Side-chain replacements in a minibinder for S-adenosylhomocysteine hydrolase

The target was a gammaproteobacterial S-adenosylhomocysteine hydrolase, possibly a single domain of it, and the binder was a helical protein of 69 residues.

Target sequence: MTIQSRIQMRVKRSKRSVFLRSDFEDIAGYDQVGRVLRKLALDGLLMKIGYGLYVRARKNRITGKLMPDNDGGADGVLIEAMERLGVDYKFDDLSNMNLTGQSTQIPASVKITPKDPRFTRKITVGKQCVNTDMPEVD

Starting binder: QNSEKEVIKILLKIVELIEELALSGKMSPDIAIKLLKDAKDILEYYYGSKKYRKPVEKAIKKVEDYKNQ

A model of the two together, with the target as the first chain:
């Protein structure tokens, strides 16, 4: 089985949706893993969300567009990425003062941010981002 | 930018249609919920993240309530 096939199979079978280069260091060296992950992203099996960070991709059943293979959408991907990196996170309310009481629903304006200000990794998942003002396109 | 607004408009019309088909018994509620979740996901990921969450979740809830009657 080729190195690419081994990496691709692990991505397909994994319970998690976010992958680091270090998830494959038992299969191949750093540079070769990097090249394979980039190729899988070009092939539409992964989507890059940051340096050395990828999410498993799937096709949307309505539009055929690529999207993260994660039940929690972009929020779920961002949460999983920070958990995989070992970073605690919080929910910030960016545009709403809730003067009417508590809600069990996550408001549309809530942003997920790392608790530790020393965490500087840039992560972009669709329109959600951490440590960057400009979401990375594609 | 104008094409983005047109795609959003079409996706929201598709949400309305899926809801109507499910509530009229012309589409399985399980299939409709799956498709509505995909519409929500594409709207959030490509077009406005959480802005369209409430309209689509409202449609999902209506289909869920209909399913459980």
């Amino acid at each position: 089985m080729t190195i690419q096939s081994r990496i691709q199979m692990r991505v397909k079978r994994s319970k998690r949706s976010v992958f680091l280069r270090s998830d494959f260091e038992d299969i191949a060296g750093y540079d070769q893993v990097g090249r394979v992950l980039r190729k899988l992203a070009l092939d539409g099996l992964l989507m890059k969300i940051g340096y050395g960070l990828y999410v498993r991709a799937r096709k949307n059943r309505i539009t055929g567009k690529l999207m993260p293979d994660n039940d929690g959408g972009a929020d779920g991907v961002l949460i999983e990425a920070m958990e995989r990196l070992g970073v605690d996170y919080k929910f910030d309310d960016l545009s709403n003062m809730n003067l009417t009481g508590q809600s069990t629903q996550i408001p549309a304006s809530v942003k997920i941010t790392p608790k530790d200000p020393r965490f500087t990794r840039k992560i972009t998942v669709g329109k959600q981002c951490v440590n960057t003002d400009m979401p990375e396109v594609d | 930018q104008n094409s983005e607004k047109e795609v959003i408009k079409i996706l929201l019309k598709i949400v309305e249609l899926i809801e109507e088909l499910a509530l009229s018994g012309k589409m399985s509620p399980d299939i409709a919920i799956k498709l509505l979740k995909d519409a929500k996901d594409i709207l959030e990921y490509y077009y406005g993240s959480k802005k369209y969450r409430k309209p689509v979740e409202k449609a999902i809830k209506k289909v869920e309530d209909y399913k459980n009657q």

All structures came from modeling, and every effect on binding was computed from them rather than measured.

The site centered on target residues Arg58 to Pro68, two stretches of strand joined by a loop bearing Arg61, Ile62 and Thr63. The binder presented Leu35, Asp38, Asp41, Ile42, Tyr45 and Tyr46 from its second helix, while its Lys50 and Arg53 reached target Asp75. Each variant carried one or more replacements in the binder and was compared with the baseline, the best design up to that point.

1. L11F, L35H, A39I and R53G were made together. Binder Leu35 rested against target Ile62, which Leu11 and Ala39 only grazed, and Arg53 formed a salt bridge with target Asp75. Modeling suggested that this set greatly loosened binding, so the starting design remained the baseline. The variant could not be placed reliably, and no single replacement could be blamed.

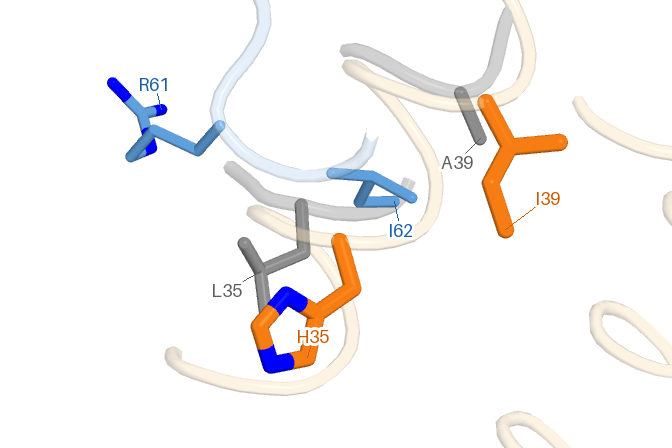
L35H and A39I near target Arg61 and Ile62, with old side chains in gray, new ones in orange and target residues in blue. Dashes in these pictures mark polar contacts in a single prediction; only those that persist from model to model count as bonds in the text.

2. Y47E put a carboxylate on the second helix, where tyrosine had brushed target Lys65 and Lys127. Predicted affinity decreased, and the variant was set aside. Glu47 found no lasting partner despite the nearby lysines, and binder Ile42 lost its packing against target Lys65. The aromatic ring may have helped to position this end of the helix.

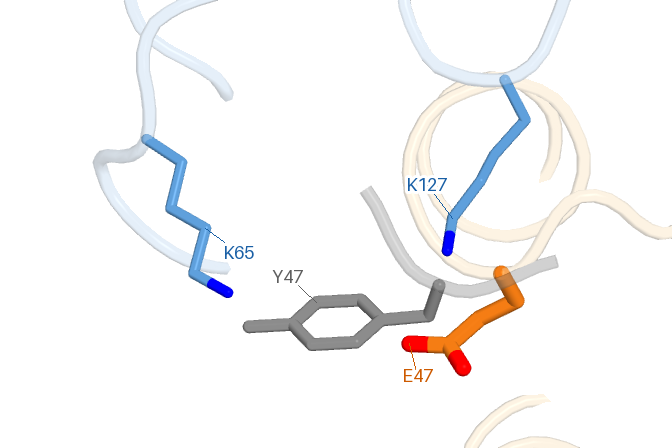
Y47E beside target Lys65 and Lys127.

3. L11F, D38N, I42L and R53I came next. Binder Asp38 had formed salt bridges with target Arg58 and Arg61 and hydrogen bonds with Asn60 and Arg61. Binder Ile42 had lain against target Asn60, Thr63 and Lys65, while Leu11 skimmed the loop and Arg53 paired with target Asp75. With these replacements the predicted complex weakened sharply, and none was kept. No dependable pose emerged; losing the charge between two arginines was a plausible but unisolated cause.

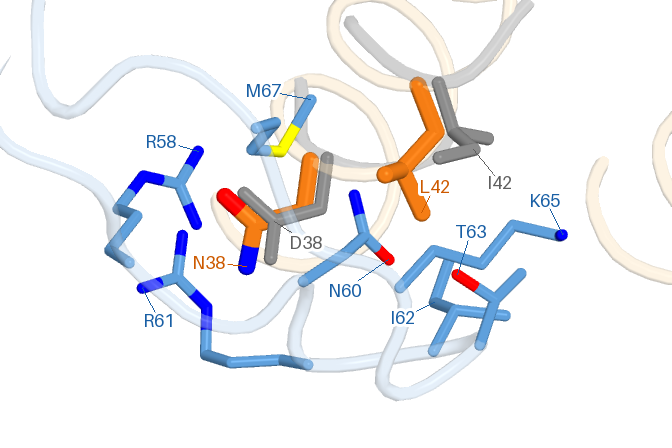
D38N and I42L overlaid on the earlier pose, with target Arg58, Asn60, Arg61 and Lys65.

4. Y45N exchanged a ring that touched target Met47, Pro68, Val125 and Gly126 for a small amide. The variant was predicted to bind far less strongly than the baseline and was discarded. Its position on the target became uncertain. Asparagine was probably too short and polar to cover this largely nonpolar patch.

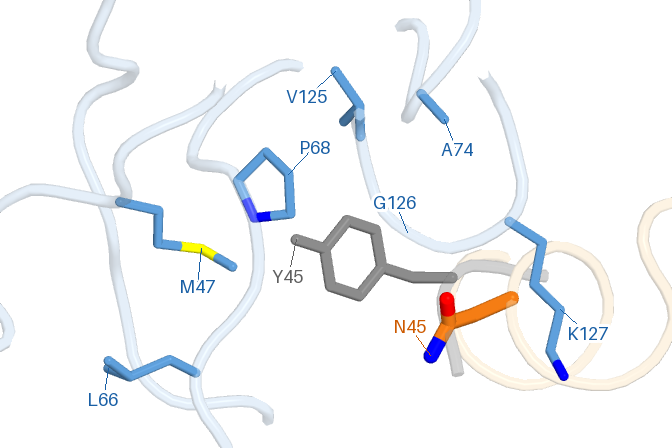
Y45N among target Met47, Pro68, Val125 and Gly126.

5. D41N neutralized an aspartate that paired with target Arg58 and lay against Met67. This binder roughly matched the baseline in predicted binding and was not adopted. Asn41 still met target Met67, although the salt bridge disappeared, as did packing of binder Asp38 and Ile42 against target Ile62 and Lys65, respectively. The charge seemed dispensable, perhaps because binder Asp38 also engaged that arginine.

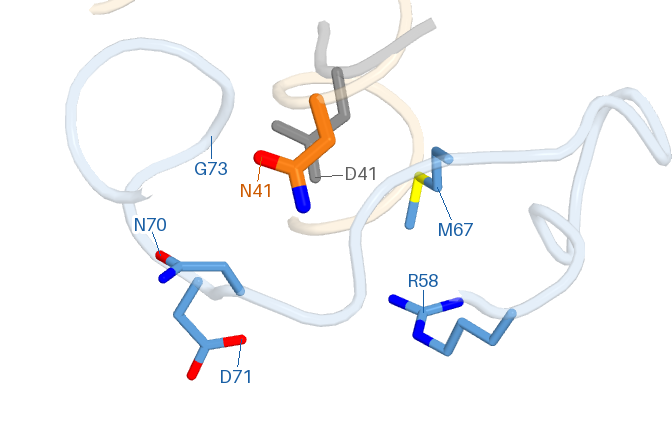
D41N beside target Arg58 and Met67.

6. L35R introduced a long, charged side chain where leucine had met target Ile62. The calculation suggested looser binding, so leucine stayed. No trustworthy pose was obtained, but arginine probably suited neither the hydrophobic target Ile62 nor the positive Arg61 next to it.

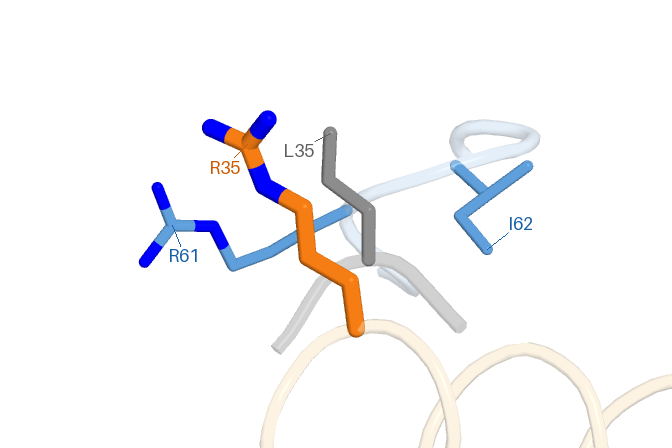
L35R beside target Arg61 and Ile62.

7. I18V, D38G, A39R and R53N altered two residues at the fringe of target Ile62, the aspartate bridging target Arg58 and Arg61, and a partner of target Asp75. Computed affinity fell steeply, and the set was dropped. The binding geometry was unresolved. Glycine, which lacks the carboxylate and tends to destabilize helices, may have contributed.

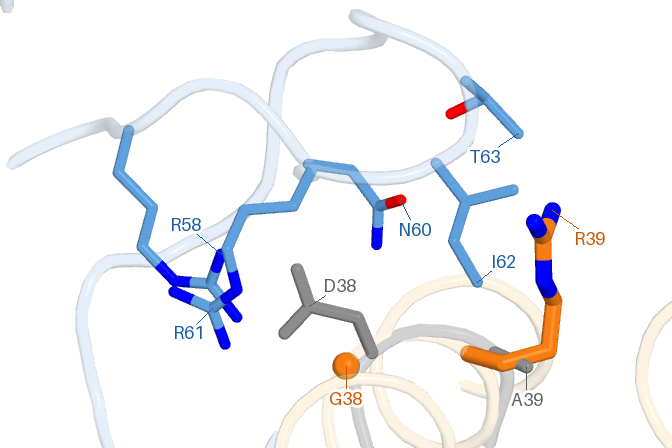
D38G and A39R overlaid on the earlier pose, with target Arg58, Arg61 and Ile62.

8. L11H, A39L, I42K and E44N were combined. Binder Ile42 sat against target Asn60, Thr63 and Lys65; Leu11 and Ala39 lightly touched target Ile62, and Glu44 just reached target Lys127. The modeled complex weakened greatly, leaving the baseline unchanged. Without a credible pose, repulsion between the new lysine and target Lys65 remained only one possible explanation.

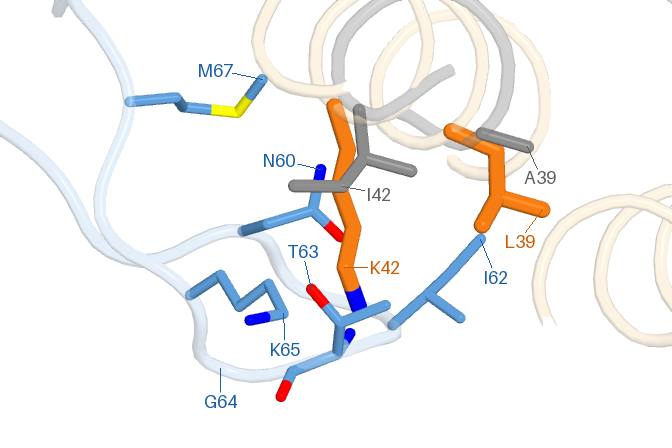
I42K and A39L overlaid on the earlier pose, with target Asn60, Ile62, Thr63 and Lys65.

9. R53H replaced the third-helix arginine that formed a salt bridge with target Asp75. The variant was expected to bind about as strongly as the baseline, which was retained. His53 made no persistent target contact, implying that this bridge had contributed little.

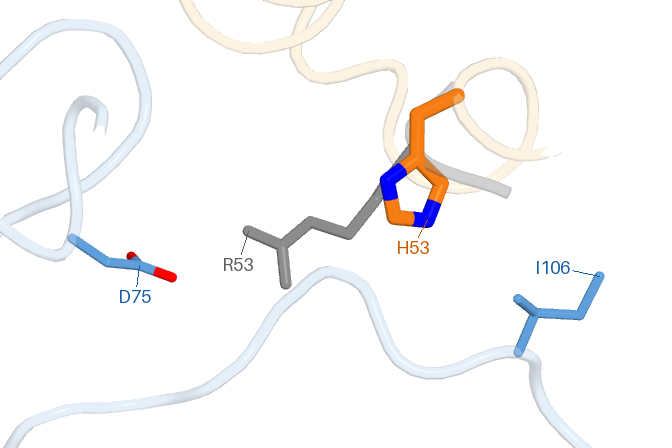
R53H with target Asp75 and Ile106.

10. K34Y, L35Y, D38Q and K50E were introduced together. Binder Lys34 had grazed target Arg61, Leu35 had covered target Ile62, Asp38 had held both target arginines, and Lys50 had bonded to target Asp75 and the Val110 backbone. This binder fell far short of the baseline in predicted binding and was abandoned. Its placement was uncertain, and the effects of the two lost charges and the added rings could not be separated.

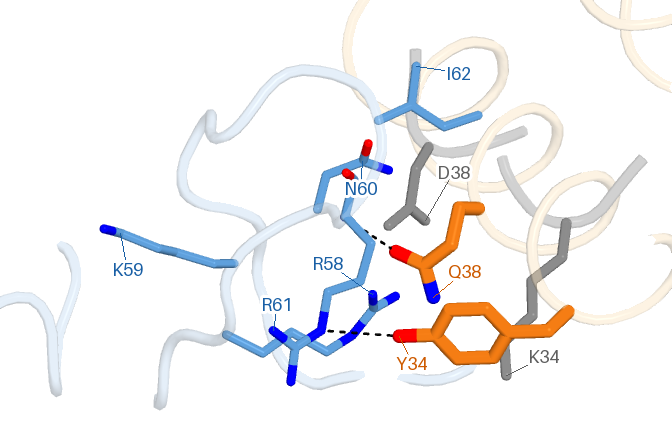
D38Q and K34Y near target Arg58, Asn60 and Arg61.

11. L11S, Y45Q, Y46E and R53E changed a peripheral leucine, two interface tyrosines and the arginine facing target Asp75. Binder Tyr45 had covered the patch around target Pro68, while Tyr46 lay along target Lys65 and Leu66 and hydrogen-bonded to the latter's backbone. Modeling indicated much looser binding, and the set was rejected. No clear pose formed. The result agreed with Y45N, though the other replacements may have added to it.

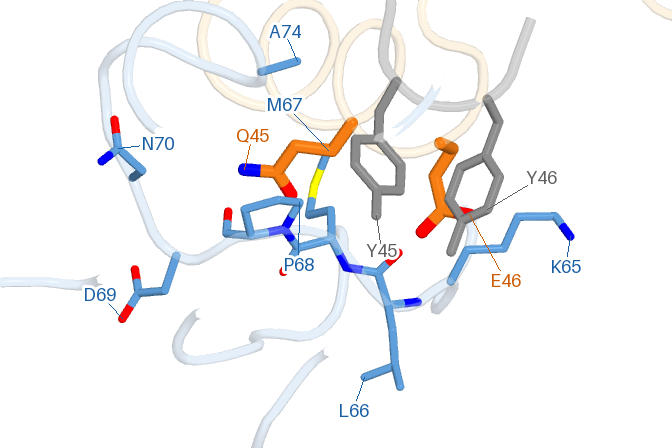
Y45Q and Y46E overlaid on the earlier pose, with target Lys65, Leu66 and Pro68.

12. I42A trimmed the side chain facing target Asn60, Thr63 and Lys65 to a methyl group. Predicted affinity increased, and this variant became the baseline. Ala42 only skimmed target Asn60, Thr63 and Met67, but binder Tyr45 gained packing against that methionine. A smaller residue, and one that favors helices, may have let the second helix settle more comfortably.

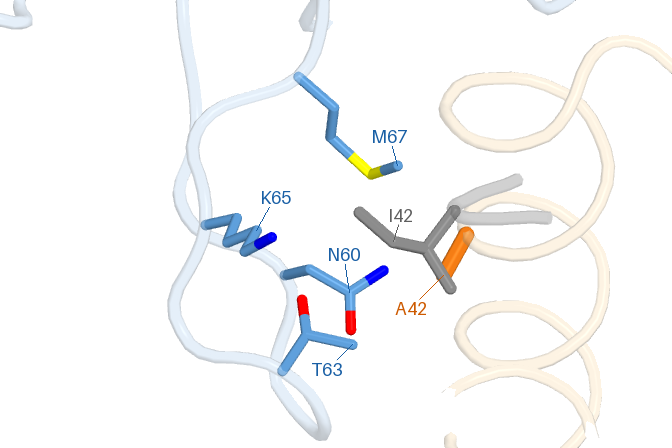
I42A among target Asn60, Thr63, Lys65 and Met67.

13. K50M removed the charge from the binder loop residue paired with target Asp75. The complex was computed to hold about as well as before, and lysine was retained. Met50 just reached target Val110, and binder Leu35 lost its packing against target Ile62. As with R53H, the salt bridge appeared to be worth little, as is common for surface ion pairs.

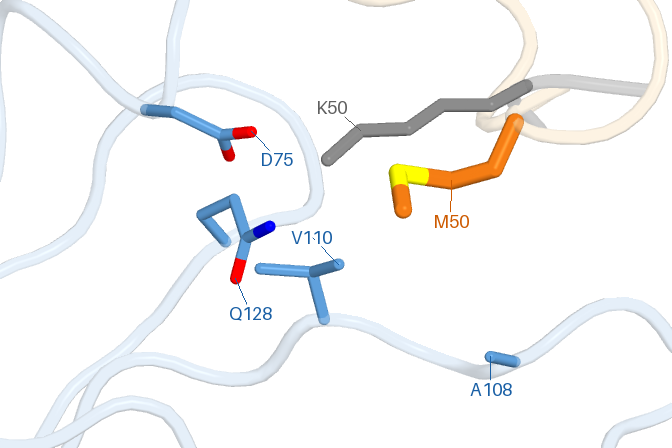
K50M near target Asp75, Ala108 and Val110.

14. I14K placed a charge on the first helix, where isoleucine rested against target Ile62. The variant was predicted to bind much less strongly and was not carried forward. It had no well-defined pose. Lysine probably disrupted the hydrophobic surface that received target Ile62, or the packing of the binder's own helices.

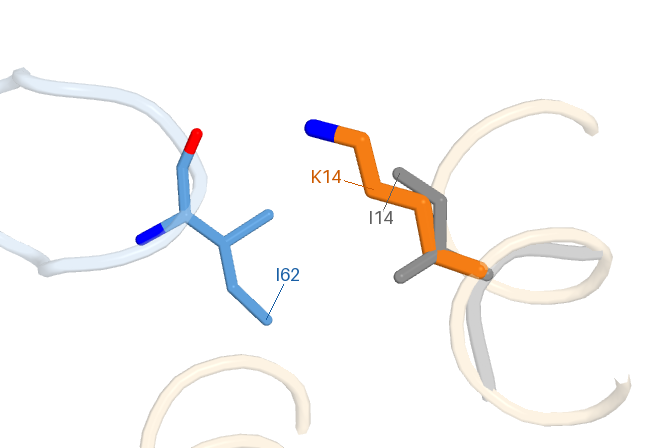
I14K overlaid on the earlier pose, with target Ile62.

15. Y46F removed the hydroxyl from a tyrosine that lay against target Lys65 and hydrogen-bonded to the backbone of Leu66. This binder outperformed the baseline in predicted binding and succeeded it, carrying I42A as well. Phe46 lacked the hydrogen bond but contacted target Asn60, Thr63, Lys65 and Leu66. Freed from satisfying a hydroxyl, the ring may have found a snugger position.

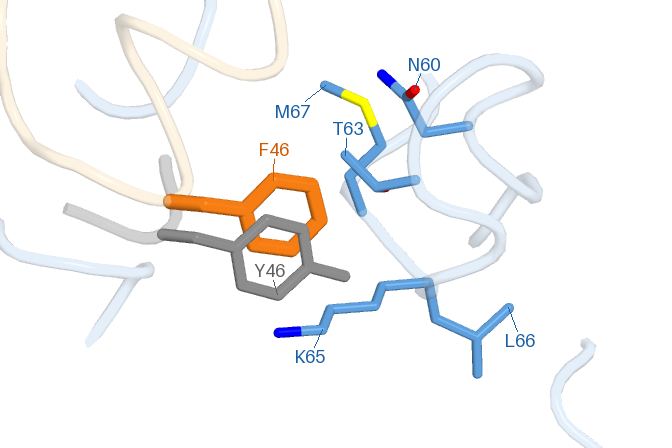
Y46F among target Asn60, Thr63, Lys65 and Leu66.

16. E4H, L35K, G48R and K50L were applied together. Binder Glu4 and Gly48 had brushed target Lys127, Leu35 had lain against target Arg61 and Ile62, and Lys50 had paired with target Asp75. The modeled complex suggested far looser binding, and the baseline stood. His4 had no stable partner, while Lys35 touched target Ile62, Arg48 target Pro135, and Leu50 target Pro107 and Ser109. These contacts did not explain the loss, although added positive charge near a basic surface may have.

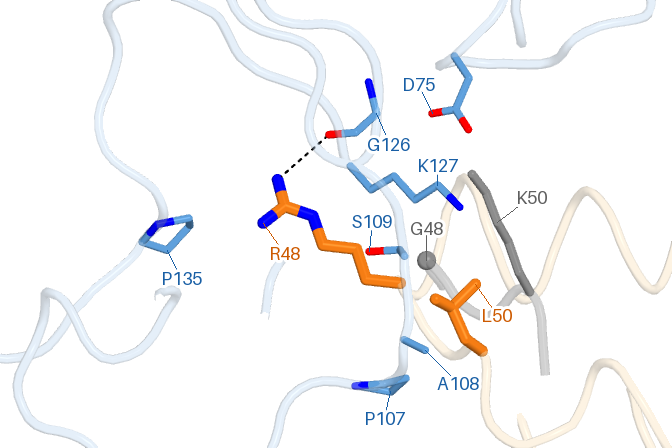
K50L and G48R with target Asp75, Pro107, Ser109, Lys127 and Pro135.

17. S3E added a negative charge near the binder's amino terminus, where serine had no regular target contact. Predicted affinity was about level with the baseline, so serine stayed. Glu3 likewise found no partner, and was presumably too remote to matter.

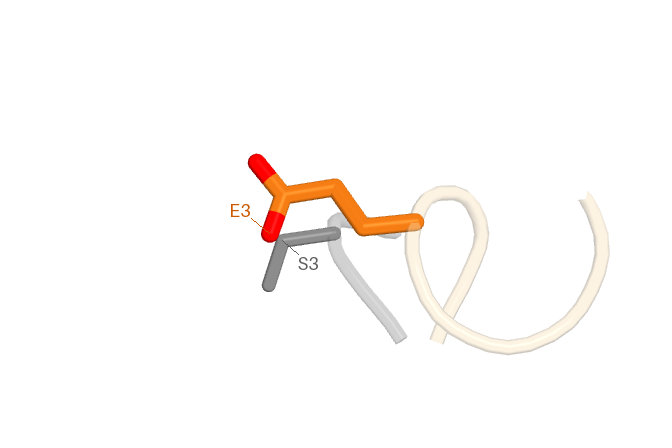
S3E, with no target residue near enough to be drawn.

18. E4D, K34L, A39T and Y47F changed residues at the rim of the interface. Binder Glu4 and Tyr47 had grazed target Lys127, Lys34 target Arg61, and Ala39 target Ile62. The predicted complex strengthened, and all four entered the baseline. Leu34 now lay against target Arg61, Thr39 and Phe47 kept their glancing contacts, and Asp4 had no steady one; binder Phe46 lost its packing against target Leu66. Exchanging a positive charge for a nonpolar group beside the arginine may have helped, but no variant isolated it.

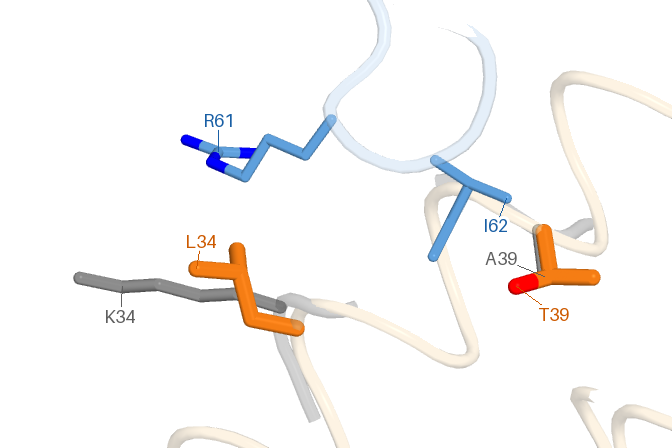
K34L and A39T beside target Arg61 and Ile62.

19. L35Y, D38T, Y45E and F46V altered the binding face of the second helix. Binder Leu35 and Asp38 had held the loop around target Arg61, Tyr45 the patch around target Pro68, and Phe46 target Thr63 and Lys65. The variant was expected to bind far less strongly and was discarded. It could not be positioned with confidence; losing both rings and the carboxylate at position 38 probably removed several anchors at once.

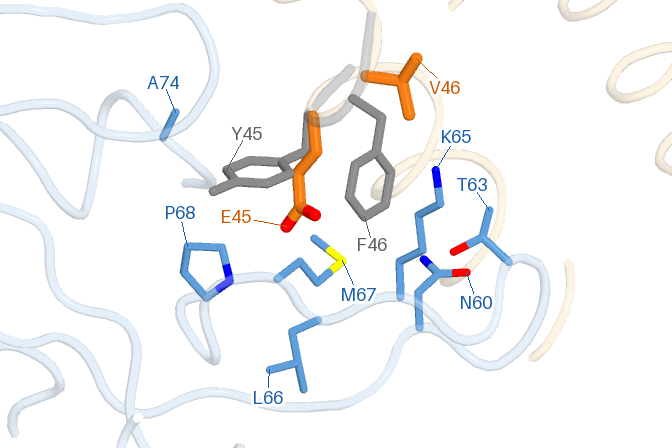
Y45E and F46V overlaid on the earlier pose, with target Thr63, Lys65, Met67 and Pro68.

The best design was variant 18, which carried E4D, K34L, A39T, I42A, Y46F and Y47F. Its interface was modeled with confidence, and it was predicted to bind far better than the starting design.

Final binder: QNSDKEVIKILLKIVELIEELALSGKMSPDIAILLLKDTKDALEYFFGSKKYRKPVEKAIKKVEDYKNQ

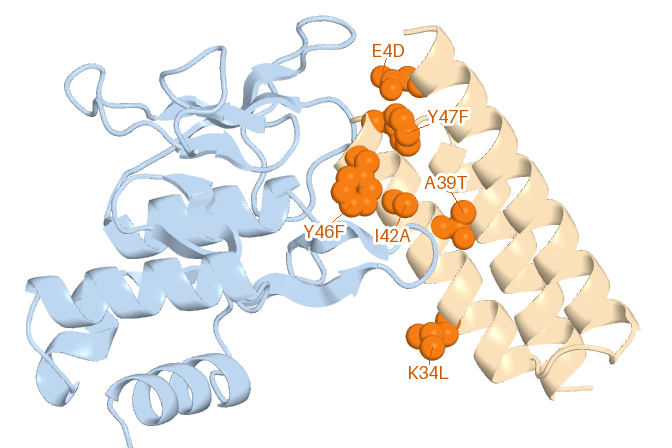
The final complex, with the target in pale blue, the binder in pale orange and side chains that differ from the start as orange spheres.

The predictions favored a binder that met target Ile62 with hydrophobic side chains at positions 14 and 35, and covered target Met67, Pro68, Ala74, Val125 and Gly126 with Tyr45. They preferred small alanine to isoleucine at binder position 42, and phenylalanine to tyrosine at 46. Binder Asp38 appeared to be the polar anchor for target Arg58 and Arg61, although it was never replaced alone, and the support for leucine at 34 likewise came only from a combined variant.

The salt bridges of binder Asp41, Lys50 and Arg53 could each be given up singly with little predicted effect. What the predictions disfavored was positive charge at binder position 14 or 35, a small polar residue at 45, and an acid in place of the ring at 47.